# Fitting a two-helix minibinder to a UspA domain

The surface covered by the binder ran from the strands of the target across a neighboring helix and onto a stretch rich in leucine and proline, mixing hydrophobic patches with exposed backbone and charged side chains. The target was a UspA domain-containing protein from Digenea, and its sequence may represent just one domain.

Target sequence: MSRRLSTFSKVPPIGSRSVLIAIDGSEHSKKAFDYYVNWLHRPDDSVTIYHAVEPVSLPTLSLSSPMANVKRVRELENDYSAECLRHNLIYQFLYESVEHIGASIIQQVEKYEVRLIVIGSRGLGAIKRTIMGSVSDYVVHHANTAVCVVPSIDEVECTS

The starting design was a 64-residue minibinder with two helices.

Starting sequence: FSEEEIEALIEERIEMGEYVKEILEELKDDESEVSKVKREFYLKRYKQFGEALKELIELYERSQ

The predicted pose of the binder on its target:
């Protein structure tokens, strides 16, 4: 029985590598994507660009919060799709609302039989290079496949 | 907030709801699993925008 066909938007070619790149719209995740394209990419790769979004409450009187969330997701999809097409990548763009971003990444890794996960070290809140973000930390500790954690160049600047 | 600011928030919520509705129309004929997940994302947002709009309309009406 072909249960895997019910879960795929695209069946990877025989012998191809499945890659997942986790993004959050930050410059850190863009650098992780760029690193993959420039240094890791293979022509046969099937690339999943994955954007997991935590649910947020909408404050009734706030202009600055979740109202832009929908437009941001559409802009990210358009921007990454353009980059993927420019580089002739075989790709899909997935996004969903989830309560636990790290766990959702692990679920997608299993679902698409991912062989390489590419993720930035930090996407939110700049911290010294000795501290990884909670999402990348979770993925490194729970993934059963290779994880490439891409640091931000800005994280290595020392003020002392 | 002034009445003009509340009116602007109401207009913004209506516009965002219509934007999300158009996306849902784009997705409704696609039977793929990927499209189903995307529809769930936008349905959650549509409900959130509707709830916020209801509260804003009540606030505006009380200010009349």
């Amino acid at each position: 029985m072909s249960r895997r066909l019910s879960t795929f938007s695209k069946v990877p070619p025989i012998g191809s590598r499945s890659v997942l790149i986790a993004i959050d719209g930050s410059e850190h995740s863009k650098k992780a994507f760029d690193y993959y394209v420039n240094w890791l990419h293979r022509p046969d790769d099937s690339v999943t660009i994955y954007h997991a979004v935590e649910p947020v409450s909408l404050p009734t009187l706030s202009l600055s919060s979740p109202m832009a969330n929908v437009k941001r997701v559409r802009e990210l999809e358009n921007d990454y799709s353009a980059e993927c097409l420019r580089h002739n990548l075989i790709y899909q763009f997935l996004y969903e609302s989830v309560e636990h971003i790290g766990a959702s990444i692990i679920q997608q890794v299993e679902k698409y039989e991912v062989r390489l996960i590419v993720i930035g070290s930090r996407g939110l809140g700049a911290i010294k290079r000795t501290i990884m973000g909670s999402v990348s930390d979770y993925v490194v500790h729970h993934a059963n496949t290779a994880v490439c954690v891409v640091p931000s160049i800005d994280e290595v600047e020392c003020t002392s | 907030f002034s009445e003009e600011e509340i009116e602007a928030l109401i207009e913004e919520r209506i516009e965002m709801g219509e934007y999300v509705k158009e996306i849902l129309e784009e997705l409704k004929d696609d039977e793929s699993e990927v499209s189903k997940v995307k529809r769930e994302f936008y349905l959650k947002r549509y409900k959130q925008f509707g709830e916020a709009l209801k509260e804003l309309i009540e606030l505006y009406e009380r200010s009349q």

All structures and binding effects described here were computed, and none was measured. In each round, mutations were made in the running best, and the variant was compared with it.

## Along the second helix

Round 1 introduced E55W, which brought a predicted loss of affinity. The binder's Glu55, late in the second helix, had formed a hydrogen bond with Thr60 of the target. Tryptophan cannot accept that bond as a carboxylate does, and it is much bulkier. The variant had no reliably placed complex, so it remained unclear whether the lost bond, the lost charge or the added bulk mattered. The starting design stayed the running best.

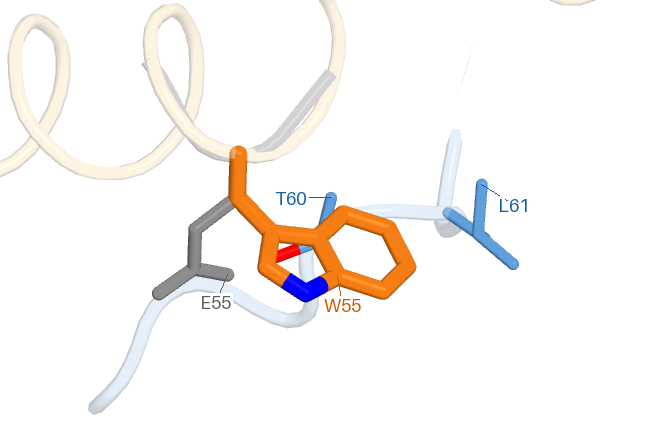
E55W laid onto the earlier pose near Thr60 and Leu61, with the old side chain in gray, the new one in orange and target residues in blue. Dashes in these pictures mark polar contacts in a single prediction; the text counts only contacts that most of the models share.

In round 2, the binder was given K38N and was predicted to bind worse. Its Lys38 had formed a salt bridge with the target's Glu77, hydrogen bonded to the backbone of Phe93 and rested against Tyr95. Lysine suits such a site because its long hydrocarbon stem can lie on a ring while its charged tip reaches an acid. Short, neutral asparagine probably could do neither. No dependable binding arrangement emerged, and the mutation was dropped.

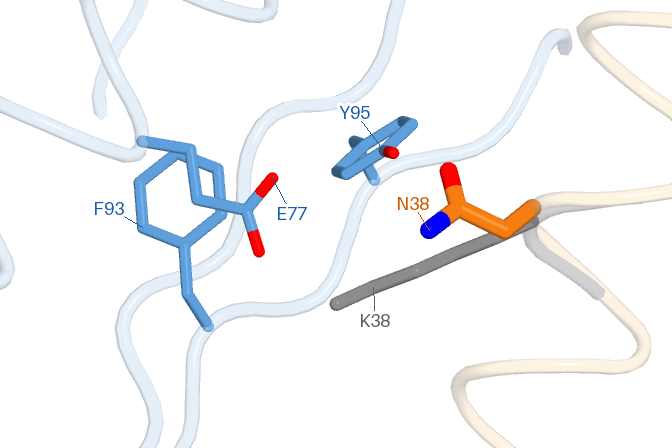
K38N overlaid on the earlier pose, with the target's Glu77, Phe93 and Tyr95.

Modeling in round 3 suggested that F41I loosened binding. The binder's Phe41 had lain against the target's Val53, Val73, Tyr95, Glu96 and Ser97, where the strands meet the helix. Isoleucine is also hydrophobic, but it is smaller and branched, and it likely could not cover the same area as a flat ring. The variant's position on the target was uncertain, and Phe41 was kept.

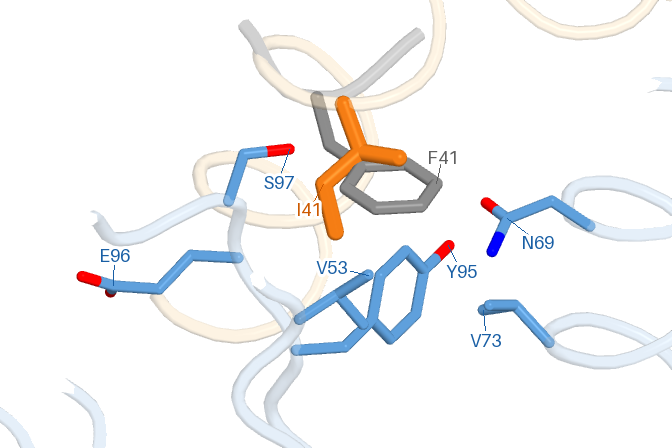
F41I overlaid on the earlier pose among the target's Val53, Asn69, Val73, Tyr95, Glu96 and Ser97.

Round 4 tested A52V, and the predicted affinity rose greatly. The binder's Ala52 had only grazed the target's Thr60, whereas Val52 nestled against Val56, Ser57, Leu58 and Leu61. The two extra methyl groups plausibly filled space along this largely hydrophobic stretch that alanine had left open.

Other contacts adjusted too. The binder's Lys44 gained packing and a backbone hydrogen bond at the target's Ser97, and Phe1 reached the target's Ser62. Meanwhile, the binder's Leu9 and Met16 lost the target's Leu63 and Met67, respectively, and Arg13 lost its bond to the Ser62 backbone. The A52V design became the running best.

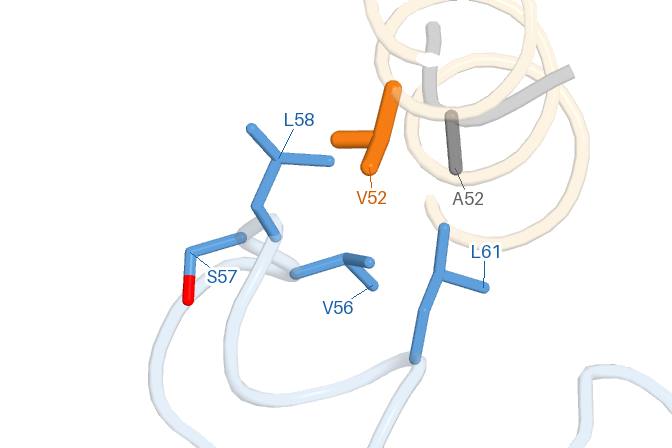
A52V beside the target's Val56, Ser57, Leu58 and Leu61, with the old binder laid onto the new pose.

Round 5 added K38N to this Val52 design, which was then expected to bind far worse. The binder's Lys38 had still been engaging the target's Glu77, Phe93 backbone and Tyr95, and the asparagine variant again lacked a trustworthy pose. Better packing at position 52 apparently could not make up for losing the lysine. The mutation was discarded.

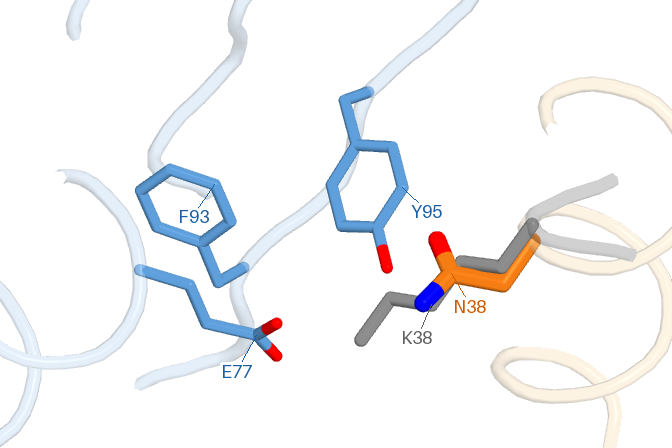
K38N in the Val52 design, superposed on the earlier pose near the target's Glu77, Phe93 and Tyr95.

## Both helices and the rim of the interface

In round 6, the model suggested that E26Y with Q48V loosened binding sharply. Glu26, on the binder's first helix, had formed a salt bridge with the target's Arg74. Gln48, on the second, had leaned on the target's Pro55 and Val56 and hydrogen bonded to the Val56 backbone. Tyrosine lacks the charge for the first interaction, and a valine side chain cannot form hydrogen bonds. Either loss could have mattered, but no convincing complex was obtained, and neither mutation was retained.

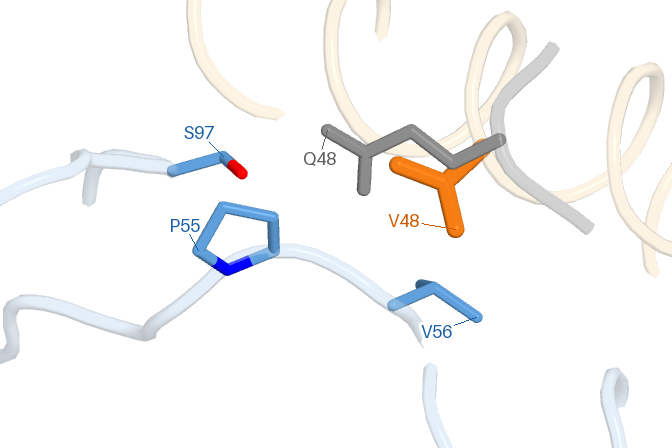
Q48V superposed on the earlier pose, next to the target's Pro55, Val56 and Ser97.

Round 7 paired M16W with K38N and gave a large predicted loss of affinity. The binder's flexible Met16 had fitted against the target's Pro66 and Val70, where a rigid indole might be harder to accommodate. However, K38N again removed the partner of the target's Glu77, and it had already caused a large predicted loss alone. With no reliable pose either, this round said little about tryptophan at position 16. The running best was unchanged.

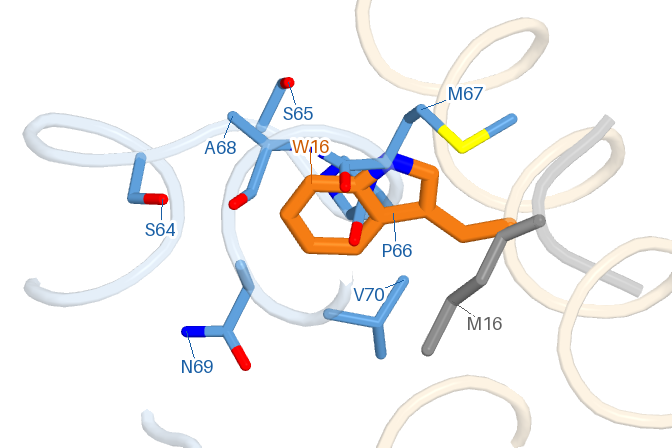
M16W superposed on the earlier pose, along the target segment from Ser64 to Val70.

Given R13N and L59G in round 8, the binder was expected to bind better. Its Arg13 had rested on the target's Pro66, and its Leu59 had just brushed the target's Leu58. Neither Asn13 nor Gly59 made a lasting contact with the target. Elsewhere, the binder's Glu12 and Met16 gained packing on the target's Met67, while Phe1, Met16 and Val34 lost the target's Leu61, Val70 and Thr7, respectively.

Smaller side chains may have let the first helix settle toward Met67, but the contacts gave no clear explanation, and neither mutation could be credited alone. Both joined A52V in the new running best.

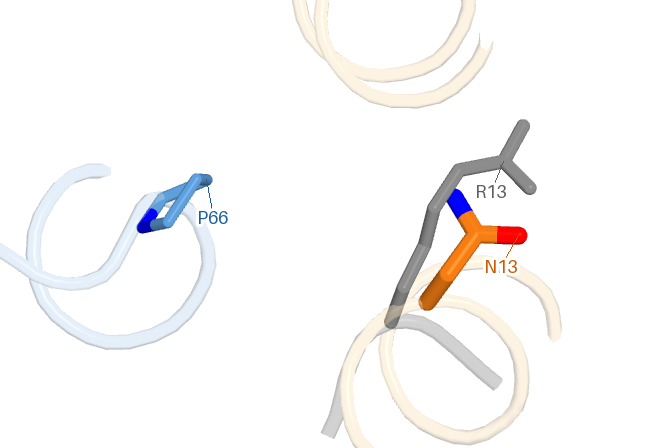
R13N beside the target's Pro66.

For round 9, modeling indicated that E51I with E55K greatly weakened binding. In the running best, neither binder glutamate held a steady contact with the target, and the variant could not be placed with confidence, so contacts did not explain the result. The pair removed two negative charges and added a positive one, which may have disturbed the binder's own helix or its overall attraction to the target. Both glutamates were kept.

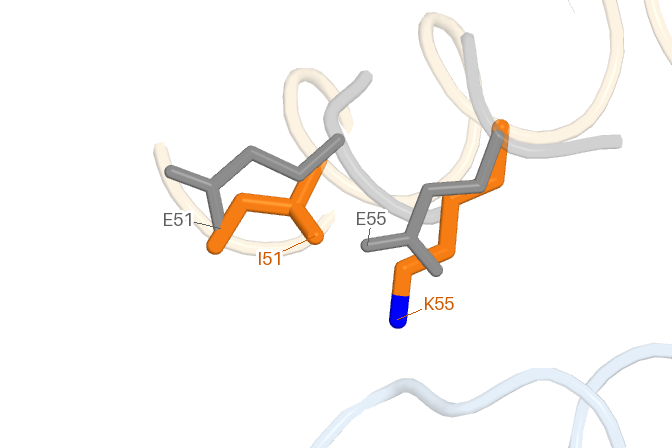
E51I and E55K laid onto the earlier pose, with no target residue close enough to be drawn.

## Around the turn and the target's strands

Round 10 combined V34K and V37R, and predicted affinity fell. Early in the second helix, the binder's Val34 had sat on the target's Gln92 and Leu94, while Val37 had skimmed Leu94, Tyr95 and Glu96. Arginine might seem a natural partner for Glu96, yet the binder adopted a different pose in which neither new residue kept hold of the target. Compact, nonpolar side chains seemed better suited to this strand surface, and the valines stayed.

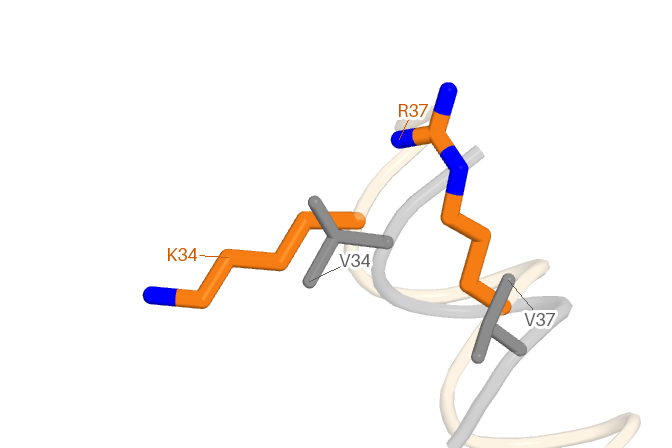
V34K and V37R with the old binder laid onto the new pose and no target residue near enough to show.

With E33D and R45Q in round 11, the binder was predicted to bind worse. Its Glu33 had formed a salt bridge with the target's Lys111, which the shorter Asp33 did not keep. The binder's Arg45 had packed against the target's Val53 and Val70 while hydrogen bonding to Asn69, Ser97 and the Glu54 backbone.

Gln45 preserved the bonds to Glu54 and Ser97 and touched Val56, but it lost Val53, Asn69 and Val70. The binder's Gln48 also lost a bond to the target's Ser97, although Val34 regained the target's Thr7. Reduced reach at either mutated position could explain the decline, and the pair was not adopted.

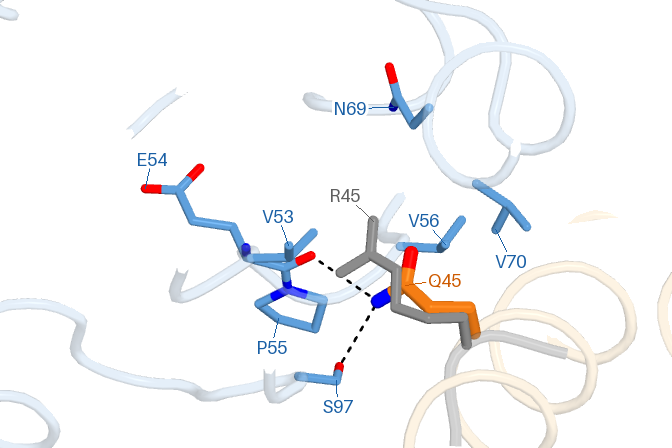
R45Q among the target's Val53, Glu54, Pro55, Val56, Asn69, Val70 and Ser97.

The complex modeled in round 12 suggested that E33D with E51I loosened binding considerably. The binder's Asp33 again failed to hold the target's Lys111, position 51 had no stable contact before or after, and the binder took up another pose. Each mutation had now appeared in two unfavorable pairs, but neither had been tested alone, so their separate effects remained unknown. The running best stood.

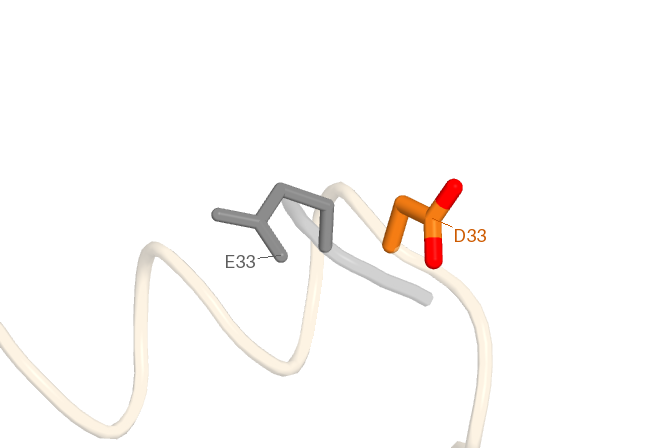
E33D with the old binder laid onto the new pose and no target residue within drawing range.

Round 13 made the single mutation E31D, with a predicted loss of affinity. Position 31 lay in the loop between the binder's helices and had no persistent target contact as either acid. Even so, the pose shifted, and the binder's Arg45 lost its packing on the target's Val53. The shorter side chain may have altered the turn and thus the placement of the helices, although the contacts did not establish this. Glu31 was retained.

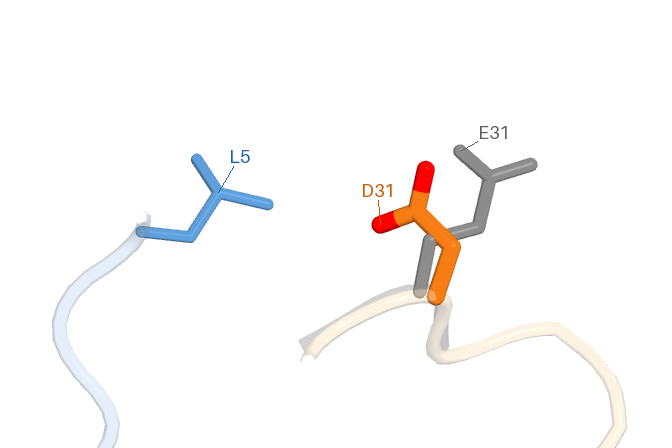
E31D in the binder's loop, shown with the target's Leu5.

## Facing the target's helical surface

Once given F49M in round 14, the binder was expected to bind much worse. Its Phe49 had spanned the target's Leu61 and Pro66, whereas Met49 touched only Pro66. The binder's Gln48 also lost its bond to the target's Ser97, and a regained bond from Lys38 to the target's Phe93 backbone did not compensate. A broad, rigid ring probably bridged this hydrophobic patch better than a slender, flexible chain, so Phe49 stayed.

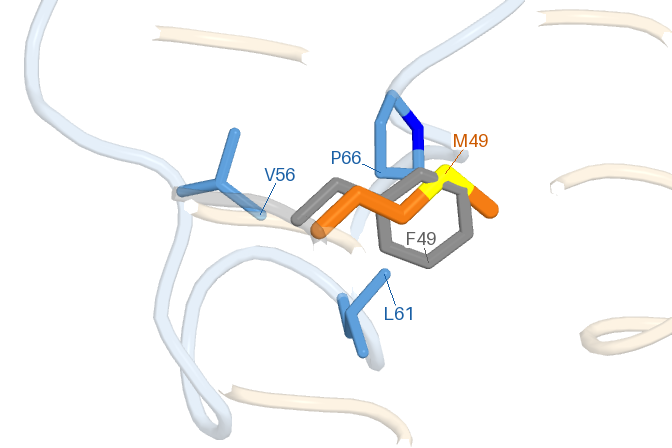
F49M near the target's Val56, Leu61 and Pro66.

In round 15, modeling suggested that I23G with E26Q severely weakened binding. Both binder residues had engaged the target's Arg74, Ile23 through packing and Glu26 through a salt bridge. Glycine removed the packing surface and tends to destabilize helices, while glutamine kept the shape of glutamate without its charge. No credible pose remained, and the two effects could not be separated. Neither mutation was carried forward.

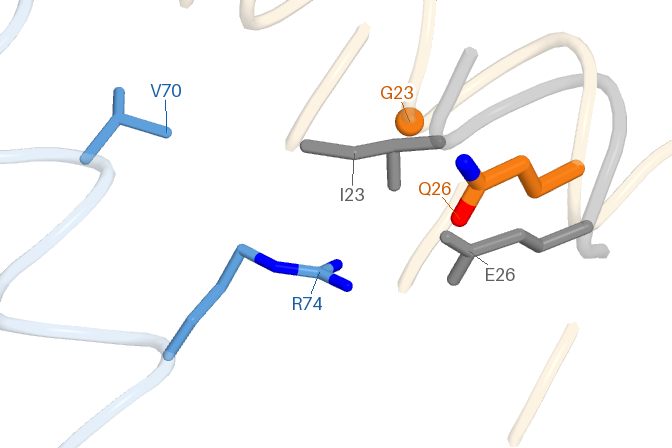
I23G and E26Q overlaid on the earlier pose beside the target's Val70 and Arg74.

Round 16 brought together F41D and Y42F, and predicted affinity dropped steeply. The binder's Asp41 stayed against the target's Tyr95, Glu96 and Ser97 and formed hydrogen bonds to Tyr95 and Ser97, but it lost the Val53 and Val73 packing that Phe41 had provided. The binder's Phe42 still touched the target's Val70 and Tyr95 and reached Val73, yet it lost Arg74 and, lacking a hydroxyl, the hydrogen bond to Tyr95.

Nearby, the binder's Lys44 lost packing on the target's Ser97, and Arg45 let go of the target's Val53 and Asn69. Together with F41I, this hinted that position 41 needed its ring, though Y42F may also have contributed. The pair was rejected.

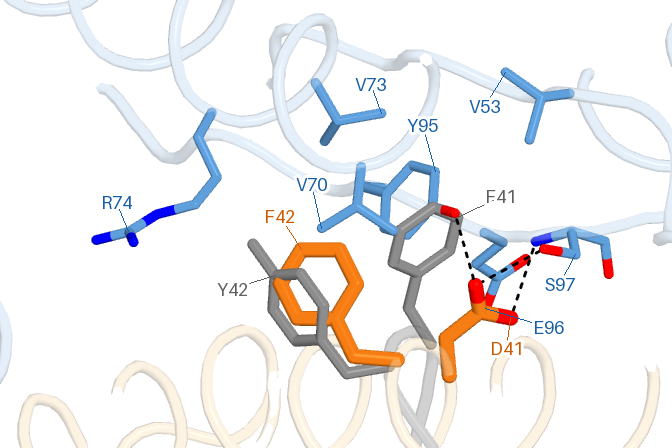
F41D and Y42F against the target's Val53, Val70, Val73, Arg74, Tyr95, Glu96 and Ser97.

## What the target wanted from a binder

The best design overall came from round 8 and carried R13N, A52V and L59G. It was predicted to bind far better than the starting design, with a confidently modeled interface.

Final sequence: FSEEEIEALIEENIEMGEYVKEILEELKDDESEVSKVKREFYLKRYKQFGEVLKELIEGYERSQ

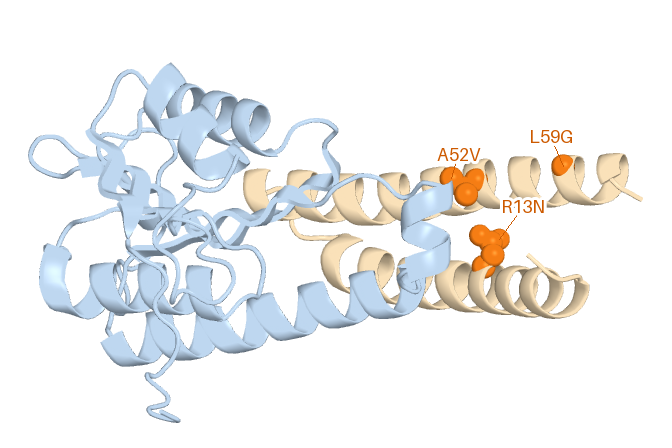
The whole final complex, with the target in pale blue, the binder in pale orange and the side chains that differ from the start as orange spheres.

The predictions favored hydrophobic side chains of the right shape along the binder's second helix. Phe41 covered the target's Val53, Val73 and Tyr95, Phe49 bridged Leu61 and Pro66, and Val52 fitted the stretch from Val56 to Leu61. Valine in place of alanine at position 52 was the only predicted gain traced to a single mutation.

Around these contacts, the predictions favored long charged side chains, most clearly the binder's Lys38 opposite the target's Glu77. Evidence from paired mutations also supported keeping Ile23 and Glu26 against the target's Arg74, Glu33 opposite Lys111, Tyr42 on Tyr95, and Arg45 and Gln48 near the exposed backbone of Glu54 and Val56. Smaller residues at binder positions 13 and 59 were favored as a pair.

The changes to avoid, according to the predictions, were replacing the rings at positions 41 and 49, shortening or neutralizing salt-bridge partners, and putting long positive side chains at both 34 and 37. Even Glu31, which had no steady contact with the target, was preferred over its closest chemical relative.